# A helical minibinder against a protein arginine phosphatase

The target, a low molecular weight protein arginine phosphatase from Proteinivorax: MILLVCTGNTCRSPLAAAYLDSITGEDVQVLSAGLMAFDDMPASEYSKKVAEEAGLDISKHKSKQVTQNLVKSAGLILTMTKAHKNTLLNTFPESKGKVYTLKEHSMLYNKDKRTSKSYDITDPFGRTKEEYMECFQEIKESLQHLGKK

The starting design, a 72-residue minibinder: GRLTAKERRKAELRRRRMEIYVAAHKYFDLVIEALSKVPIGGPAAKAILRVFAAYYLKARKESRRLLREERQ

Predicted complex (target, then binder):
Amino acid sequence: MILLVCTGNTCRSPLAAAYLDSITGEDVQVLSAGLMAFDDMPASEYSKKVAEEAGLDISKHKSKQVTQNLVKSAGLILTMTKAHKNTLLNTFPESKGKVYTLKEHSMLYNKDKRTSKSYDITDPFGRTKEEYMECFQEIKESLQHLGKK
Amino acid sequence: GRLTAKERRKAELRRRRMEIYVAAHKYFDLVIEALSKVPIGGPAAKAILRVFAAYYLKARKESRRLLREERQ
Repeated sequence: MILLVCTGNTCRSPLAAAYLDSITGEDVQVLSAGLMAFDDMPASEYSKKVAEEAGLDISKHKSKQVTQNLVKSAGLILTMTKAHKNTLLNTFPESKGKVYTLKEHSMLYNKDKRTSKSYDITDPFGRTKEEYMECFQEIKESLQHLGKK
Repeated sequence: GRLTAKERRKAELRRRRMEIYVAAHKYFDLVIEALSKVPIGGPAAKAILRVFAAYYLKARKESRRLLREERQ
């Protein structure tokens, strides 16, 4: 199982999970959760809109908190930021060796495209639809190496 | 169409949960950013998590209480 993680599980990680699920086979389980999530919050309106424009449906998404069981069940954990990664390592030491940021993990497979500026996908919370679209584009670019043809 | 009293109550409970979430979310980014600046597993990281875990757990508990009321 691959676990996508952001802060609240309403903006970035639902988009990431929906996209990754759309490019992987049915034998790959994709879930998302938040480091500081409330129970059963919907995805943000702009996340739902940008997903819909890409042919993805997250209208039934319900936010959930990262748990020890989710961390143990995951074979790979992908976070939106380095701060998310560090928080997982602090809270769940058993995540050591299987947690990466999306950009960091992508660079393991595209070393000739390495950037030194940032491993982070910026939080679009409270920002414009255009910023959500840019965020989603970065997410897609960072996950394409996991797709199957 | 006009909402029933039950539908208005559920909508109000959802609005209150969203308000708690929006208020909490802006502090969560500060917590996560602070954690990125200290050694993993060190005393500073543990102190940051202890303070903000208490706030987070209190806010989540209230959100969960409102969710249970909505489902009644």

The site centred on a target loop bearing the greasy M36, F38 and M41 and the acidic D39 and D40. Binder helices 1 and 2 both lay against it. Helix 1 also reached target T7, T10, D123 and F125, and its far end and the following loop met the target helix spanning A83 to N90.

All structures and binding effects described here were computed, not measured in a laboratory. Each round mutated the reference, meaning the best design so far, and was compared with it.

## Around the F38 loop

Round 1 made I20→Y in helix 1, where isoleucine packed against target F38. The mutation was predicted to be harmful. Tyrosine still met F38, but binder Y56 lost its contact with that ring, suggesting that the bulkier residue disturbed the packing around it.

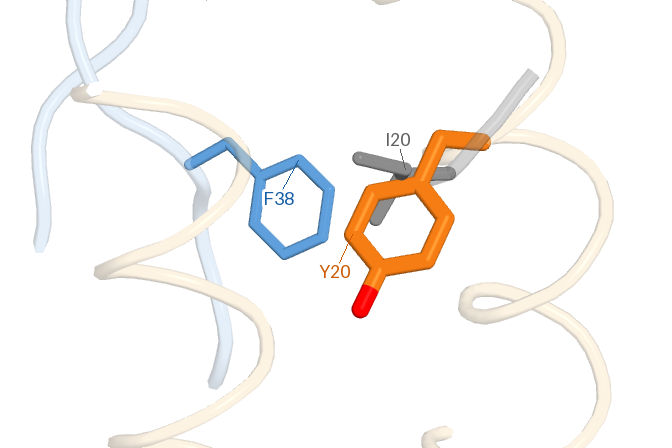
I20→Y beside target F38, with the old side chain gray, the new one orange and target residues blue. These views use one predicted model apiece and draw its polar contacts as dashes; the text follows the consensus of the predictions, so the two can differ.

Round 2 tried Y56→W in helix 2. The tyrosine lay against target M36, A37, F38 and Q65, hydrogen bonding to Q65 and the A37 backbone. The prediction was a harmful change. Tryptophan kept the packing on M36 through F38 but lost Q65 and the hydrogen bonds, probably because it lacks tyrosine's hydroxyl.

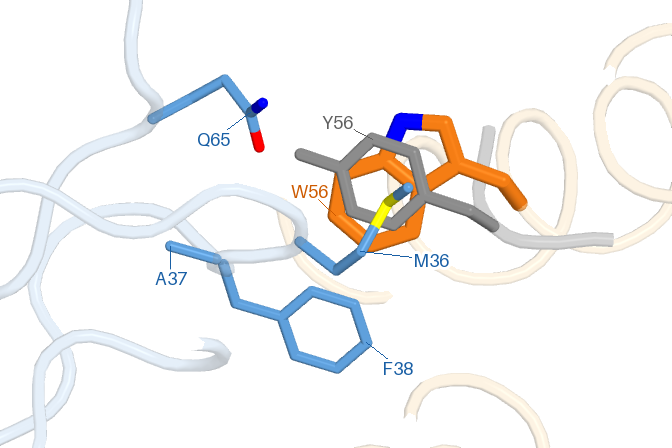
Y56→W with target M36, A37, F38 and Q65.

In round 3, R17→S + Y21→I altered helix 1. R17 had hydrogen bonded to the backbone of target D39, while Y21 hydrogen bonded to T10 and packed on T10, F38, M41 and F125. Together they were predicted to be harmful. Serine made no lasting contact, and isoleucine retained only F38 and M41. Shorter reach may explain this, though neither mutation was tested alone.

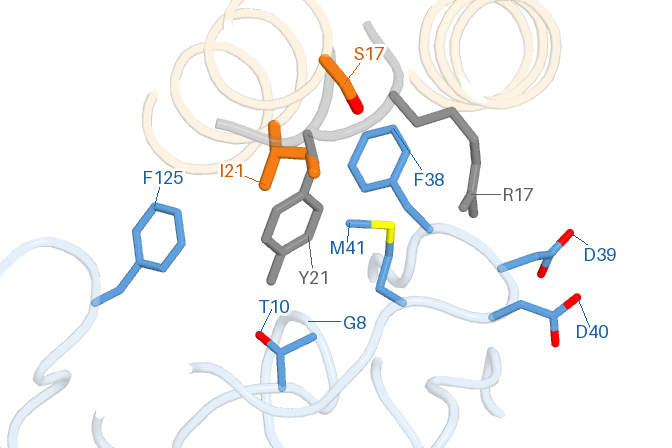
R17→S + Y21→I near target T10, F38, D39, M41 and F125.

## The connecting loop and helix 2

Round 4 introduced G41→N in the binder's loop, where the glycine backbone hydrogen bonded to target N90. This was computed to be harmful. Asparagine only grazed N90, and binder L35 left target T87. Glycine allows backbone angles that other residues resist, which this turn may have needed.

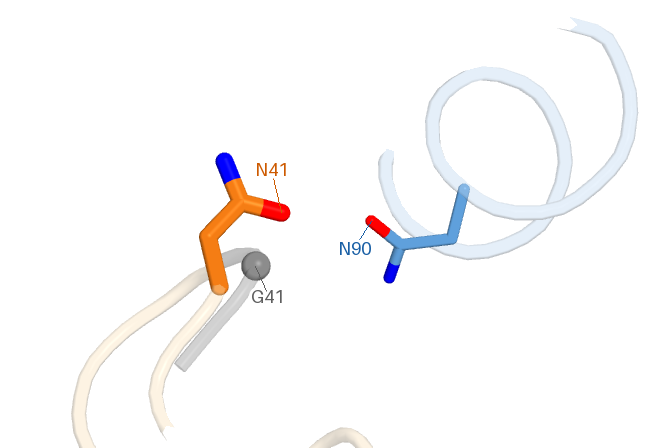
G41→N near target N90, with the old binder laid onto the new pose.

Round 5 made L67→A, trimming a helix 2 leucine that rested on target D40. The predicted effect was harmful. Alanine had no steady partner, and binder R71 lost both its salt bridge to D40 and its proximity to the like-charged target K62. A larger side chain may help seat this end of the helix.

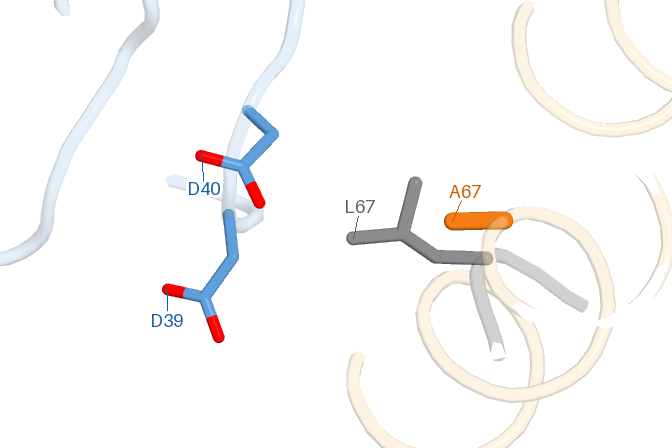
L67→A with target D39 and D40.

Round 6 tested R60→H. This helix 2 arginine packed on target F38 and Q65 and formed a salt bridge with D39. Histidine was predicted to be harmful, and it kept only the F38 contact. Being shorter and mostly uncharged, it was probably a poor partner for the aspartate.

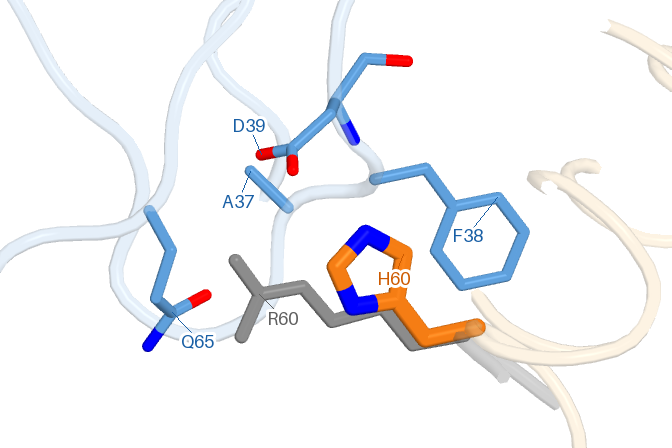
R60→H with target F38, D39 and Q65.

## The middle of helix 1

Round 7 combined I20→L + Y21→F, at the isoleucine on target F38 and the tyrosine hydrogen bonded to target T10. The pair was predicted to be helpful and became the reference. Leucine stayed on F38. Phenylalanine gave up the hydrogen bond but kept the tyrosine's packing and added G8 and M36, while binder A24 also met M36. The ring may have settled better without its hydroxyl, although leucine could share the credit.

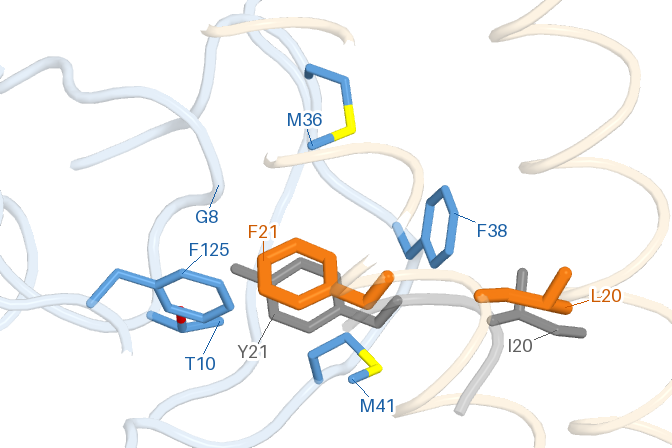
I20→L + Y21→F with target G8, T10, M36, F38, M41 and F125.

Round 8 made L20→Y, replacing the new leucine on target F38. The mutation was predicted to be harmful. Tyrosine scarcely reached F38, and binder F21 and A24 both lost target M36. As in round 1, a large ring here seemed to unsettle nearby packing.

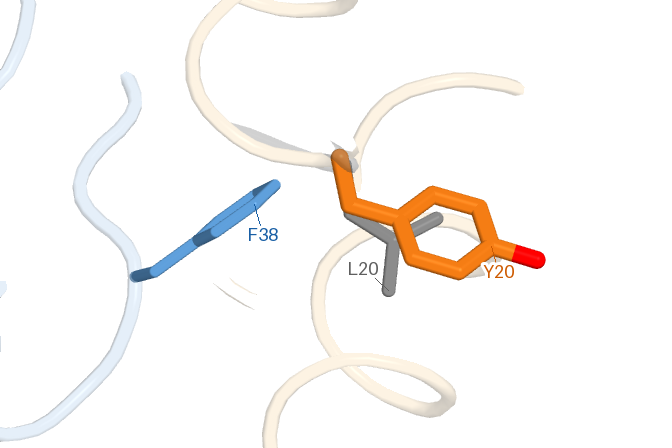
L20→Y beside target F38.

In round 9, H25→R replaced a histidine that packed on target T7 and F125 and hydrogen bonded to D123. Predicted to be helpful, it was carried forward. Arginine kept that packing, added M36 and formed a salt bridge with D123. The charge pairing and longer reach apparently outweighed its closeness to the positive target R12.

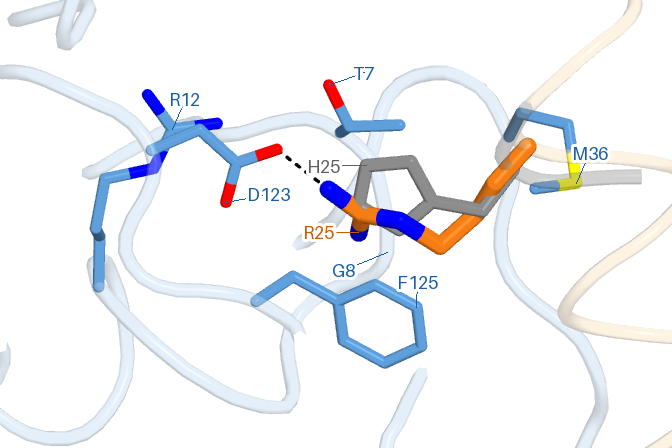
H25→R with target T7, R12, M36, D123 and F125.

Round 10 paired R25→K + I40→Q, changing that arginine and a loop isoleucine that lay on target L89. The computed effect was harmful. Lysine preserved the D123 salt bridge and F125 contact but lost T7 and M36, and glutamine touched N86 instead of L89. Either loss of packing could have been responsible.

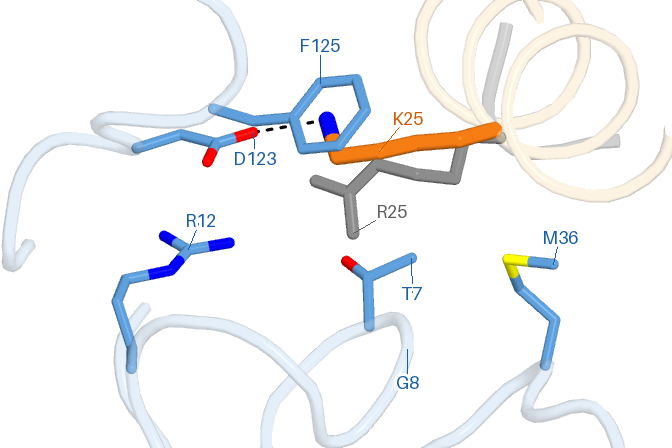
R25→K, one of this round's mutations, with target T7, R12, M36, D123 and F125.

## The rim and the hydrophobic centre

Round 11 made A45→Q in helix 2, where alanine just brushed target N90. This was predicted to be very harmful. Glutamine found no steady partner, and farther away binder F21 lost target M36 and F125. The local contacts do not explain so large an effect, though the longer side chain may have shifted how the binder sat.

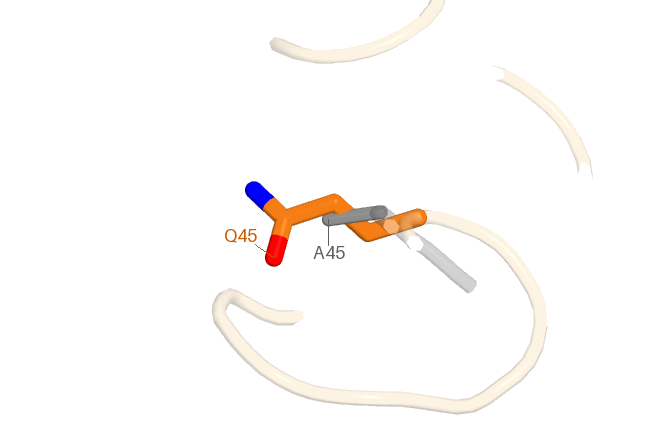
A45→Q, with the old binder laid onto the new pose and no target residue close enough to draw.

Round 12 tried L20→Q + F21→W. Leucine packed on target F38, and phenylalanine on G8, T10, M36, F38, M41 and F125. The combination was predicted to be harmful. Glutamine hardly touched F38, tryptophan held only G8, F38 and M41, and binder A24 and R25 lost M36. The larger ring may have fitted poorly, or the leucine may have been missed.

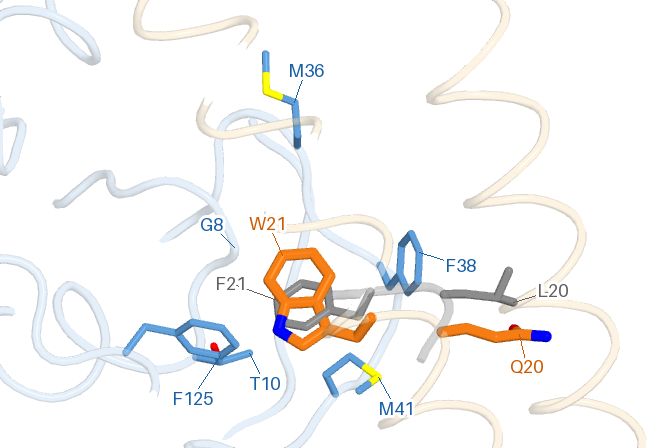
L20→Q + F21→W with target G8, T10, M36, F38, M41 and F125.

Round 13 made R17→K + V22→A, at the arginine bonded to the target D39 backbone and a valine packed on target F125. The prediction was strongly harmful. Lysine lay on M41 without that hydrogen bond, alanine nearly lost F125, and binder F21, A24 and R25 all left M36. Helix 1 seemingly shifted, but the cause cannot be assigned to either mutation.

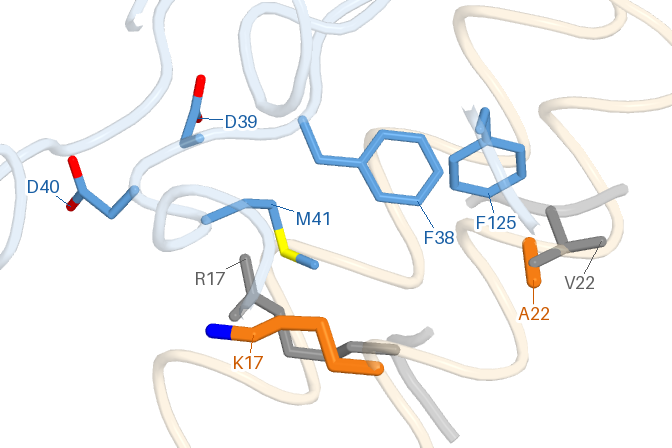
R17→K + V22→A with target D39, M41 and F125.

In round 14, L35→Y + I40→K replaced binder residues that packed on target T87 and L89, respectively. This pair was also predicted to be very harmful. Neither new side chain held a contact, and binder F21 lost target M36 and F125. Added bulk, added charge or both may have dislodged this edge of the interface.

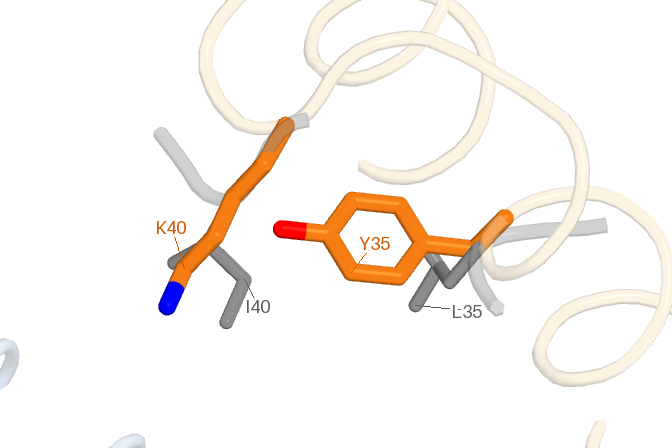
L35→Y + I40→K, with the old binder laid onto the new pose and no target residue close enough to draw.

Round 15 tested F21→Q, removing the ring that spanned target G8, T10, M36, F38, M41 and F125. The mutation was predicted to be harmless, with no clear gain, so phenylalanine stayed. Glutamine touched only F38, while binder R17 gained target M41 and binder L67 met target D40. These small additions do not readily explain the tolerance, which shows that a residue with many contacts can still be replaceable.

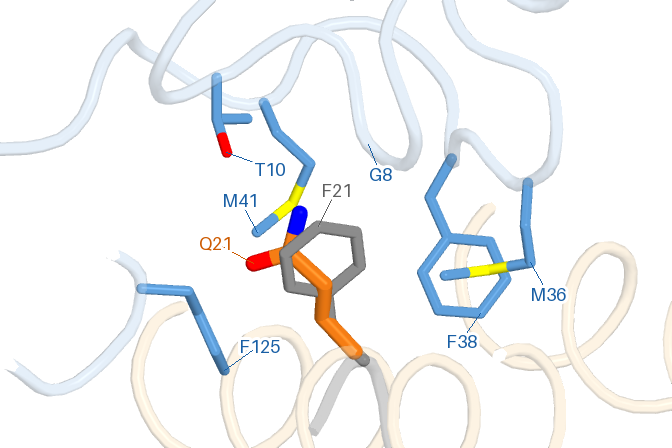
F21→Q with target G8, T10, M36, F38, M41 and F125.

## The faces toward A83 and M36

Round 16 introduced I32→E in helix 1, where isoleucine packed on target A83. It was predicted to be helpful and entered the reference. Glutamate likewise packed on A83, with no new salt bridge, and binder R60 lost target F38. The contacts leave the gain unexplained. One possibility is that a flexible side chain suits the helix better than isoleucine, which branches next to the backbone.

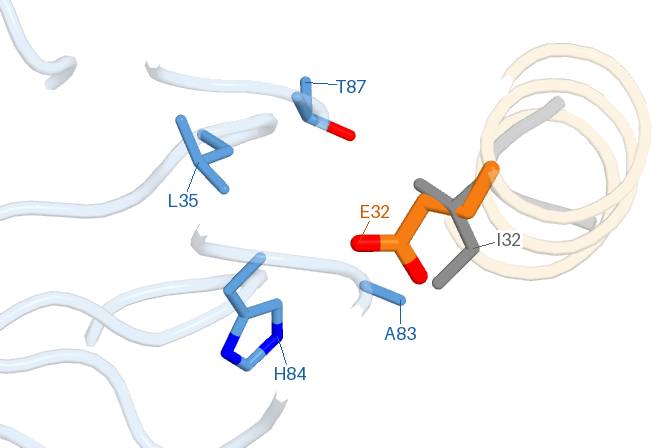
I32→E with target L35, A83, H84 and T87.

Round 17 made E32→Q, removing the charge from the residue on target A83. The change was computed to be harmless but no better, and glutamate was retained. Glutamine kept A83 and added a hydrogen bond to the target H84 backbone. The negative charge was therefore probably not the source of the previous gain.

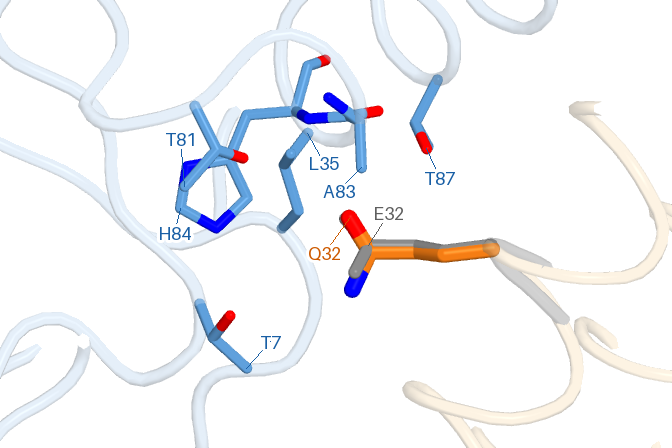
E32→Q with target A83, H84 and T87.

Round 18 combined A24→Q + A59→S, at alanines packed against target M36 and F38, respectively. Their joint effect was predicted to be harmful. Glutamine packed on both and hydrogen bonded to the M36 backbone, and serine stayed on F38, but binder Y56 lost F38. Crowding or added polarity on this greasy surface may have cost more than the new bond supplied.

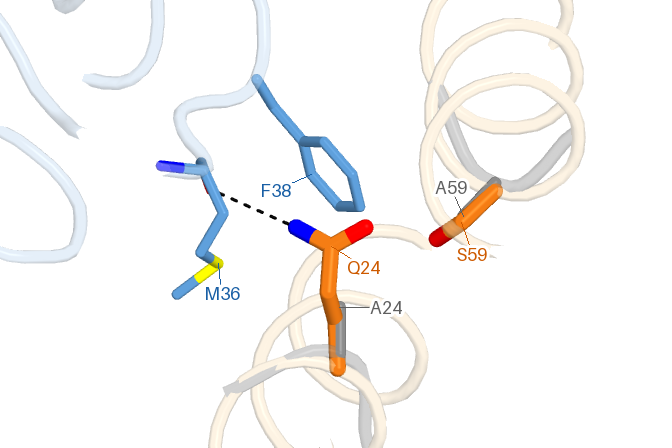
A24→Q + A59→S with target M36 and F38.

Round 19 tried E32→M + L67→F. Glutamate lay on target A83, and leucine by then only skirted D39 and D40. The pair was predicted to be harmless, without benefit, and was not kept. Methionine packed on A83 and H84, phenylalanine packed on D40, and binder R71 lost its D40 salt bridge. Both positions seemed tolerant, though opposing effects could have cancelled.

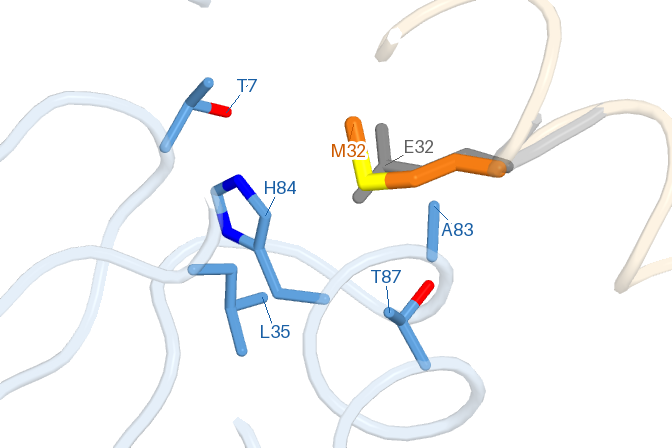
E32→M, one of this round's mutations, with target A83, H84 and T87.

## What the target favors

The best design came from round 16 and carried I20→L + Y21→F + H25→R + I32→E. It was predicted to be far better than the starting design, with a confidently modelled interface.

Its sequence: GRLTAKERRKAELRRRRMELFVAARKYFDLVEEALSKVPIGGPAAKAILRVFAAYYLKARKESRRLLREERQ

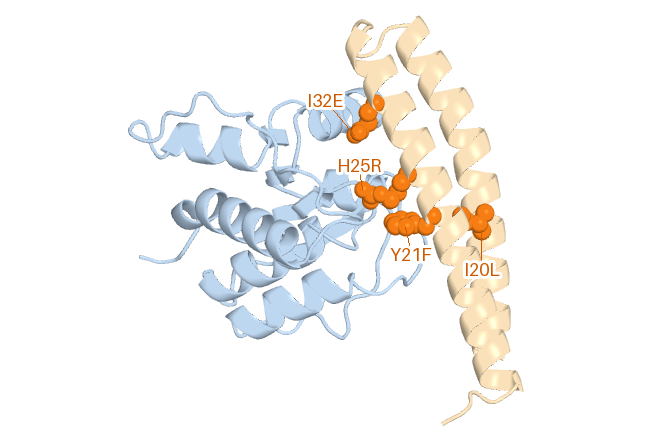
The final complex, with the target pale blue, the binder pale orange and side chains that differ from the start as orange spheres.

The predictions favor close packing around target M36 and F38, with an aliphatic residue at binder position 20, small residues at 24 and 59, and tyrosine at 56 for its hydrogen bonds. Position 21 accepted phenylalanine or glutamine. Around that centre, they favor arginine at 25 for target D123 and at 60 for target D39. Binder R17 and V22 are also worth keeping, although they were changed only in pairs.

Toward the target's A83 helix, the predictions favor a flexible side chain at binder 32, not necessarily charged, along with glycine at 41, alanine at 45 and, on paired evidence, aliphatic residues at 35 and 40. They argue against tyrosine at 20, tryptophan at 56, histidine at 60 and alanine at 67. The largest predicted penalties came from enlarging A45, replacing L35 and I40 together, and replacing R17 and V22 together, and each time helix 1 lost packing on target M36.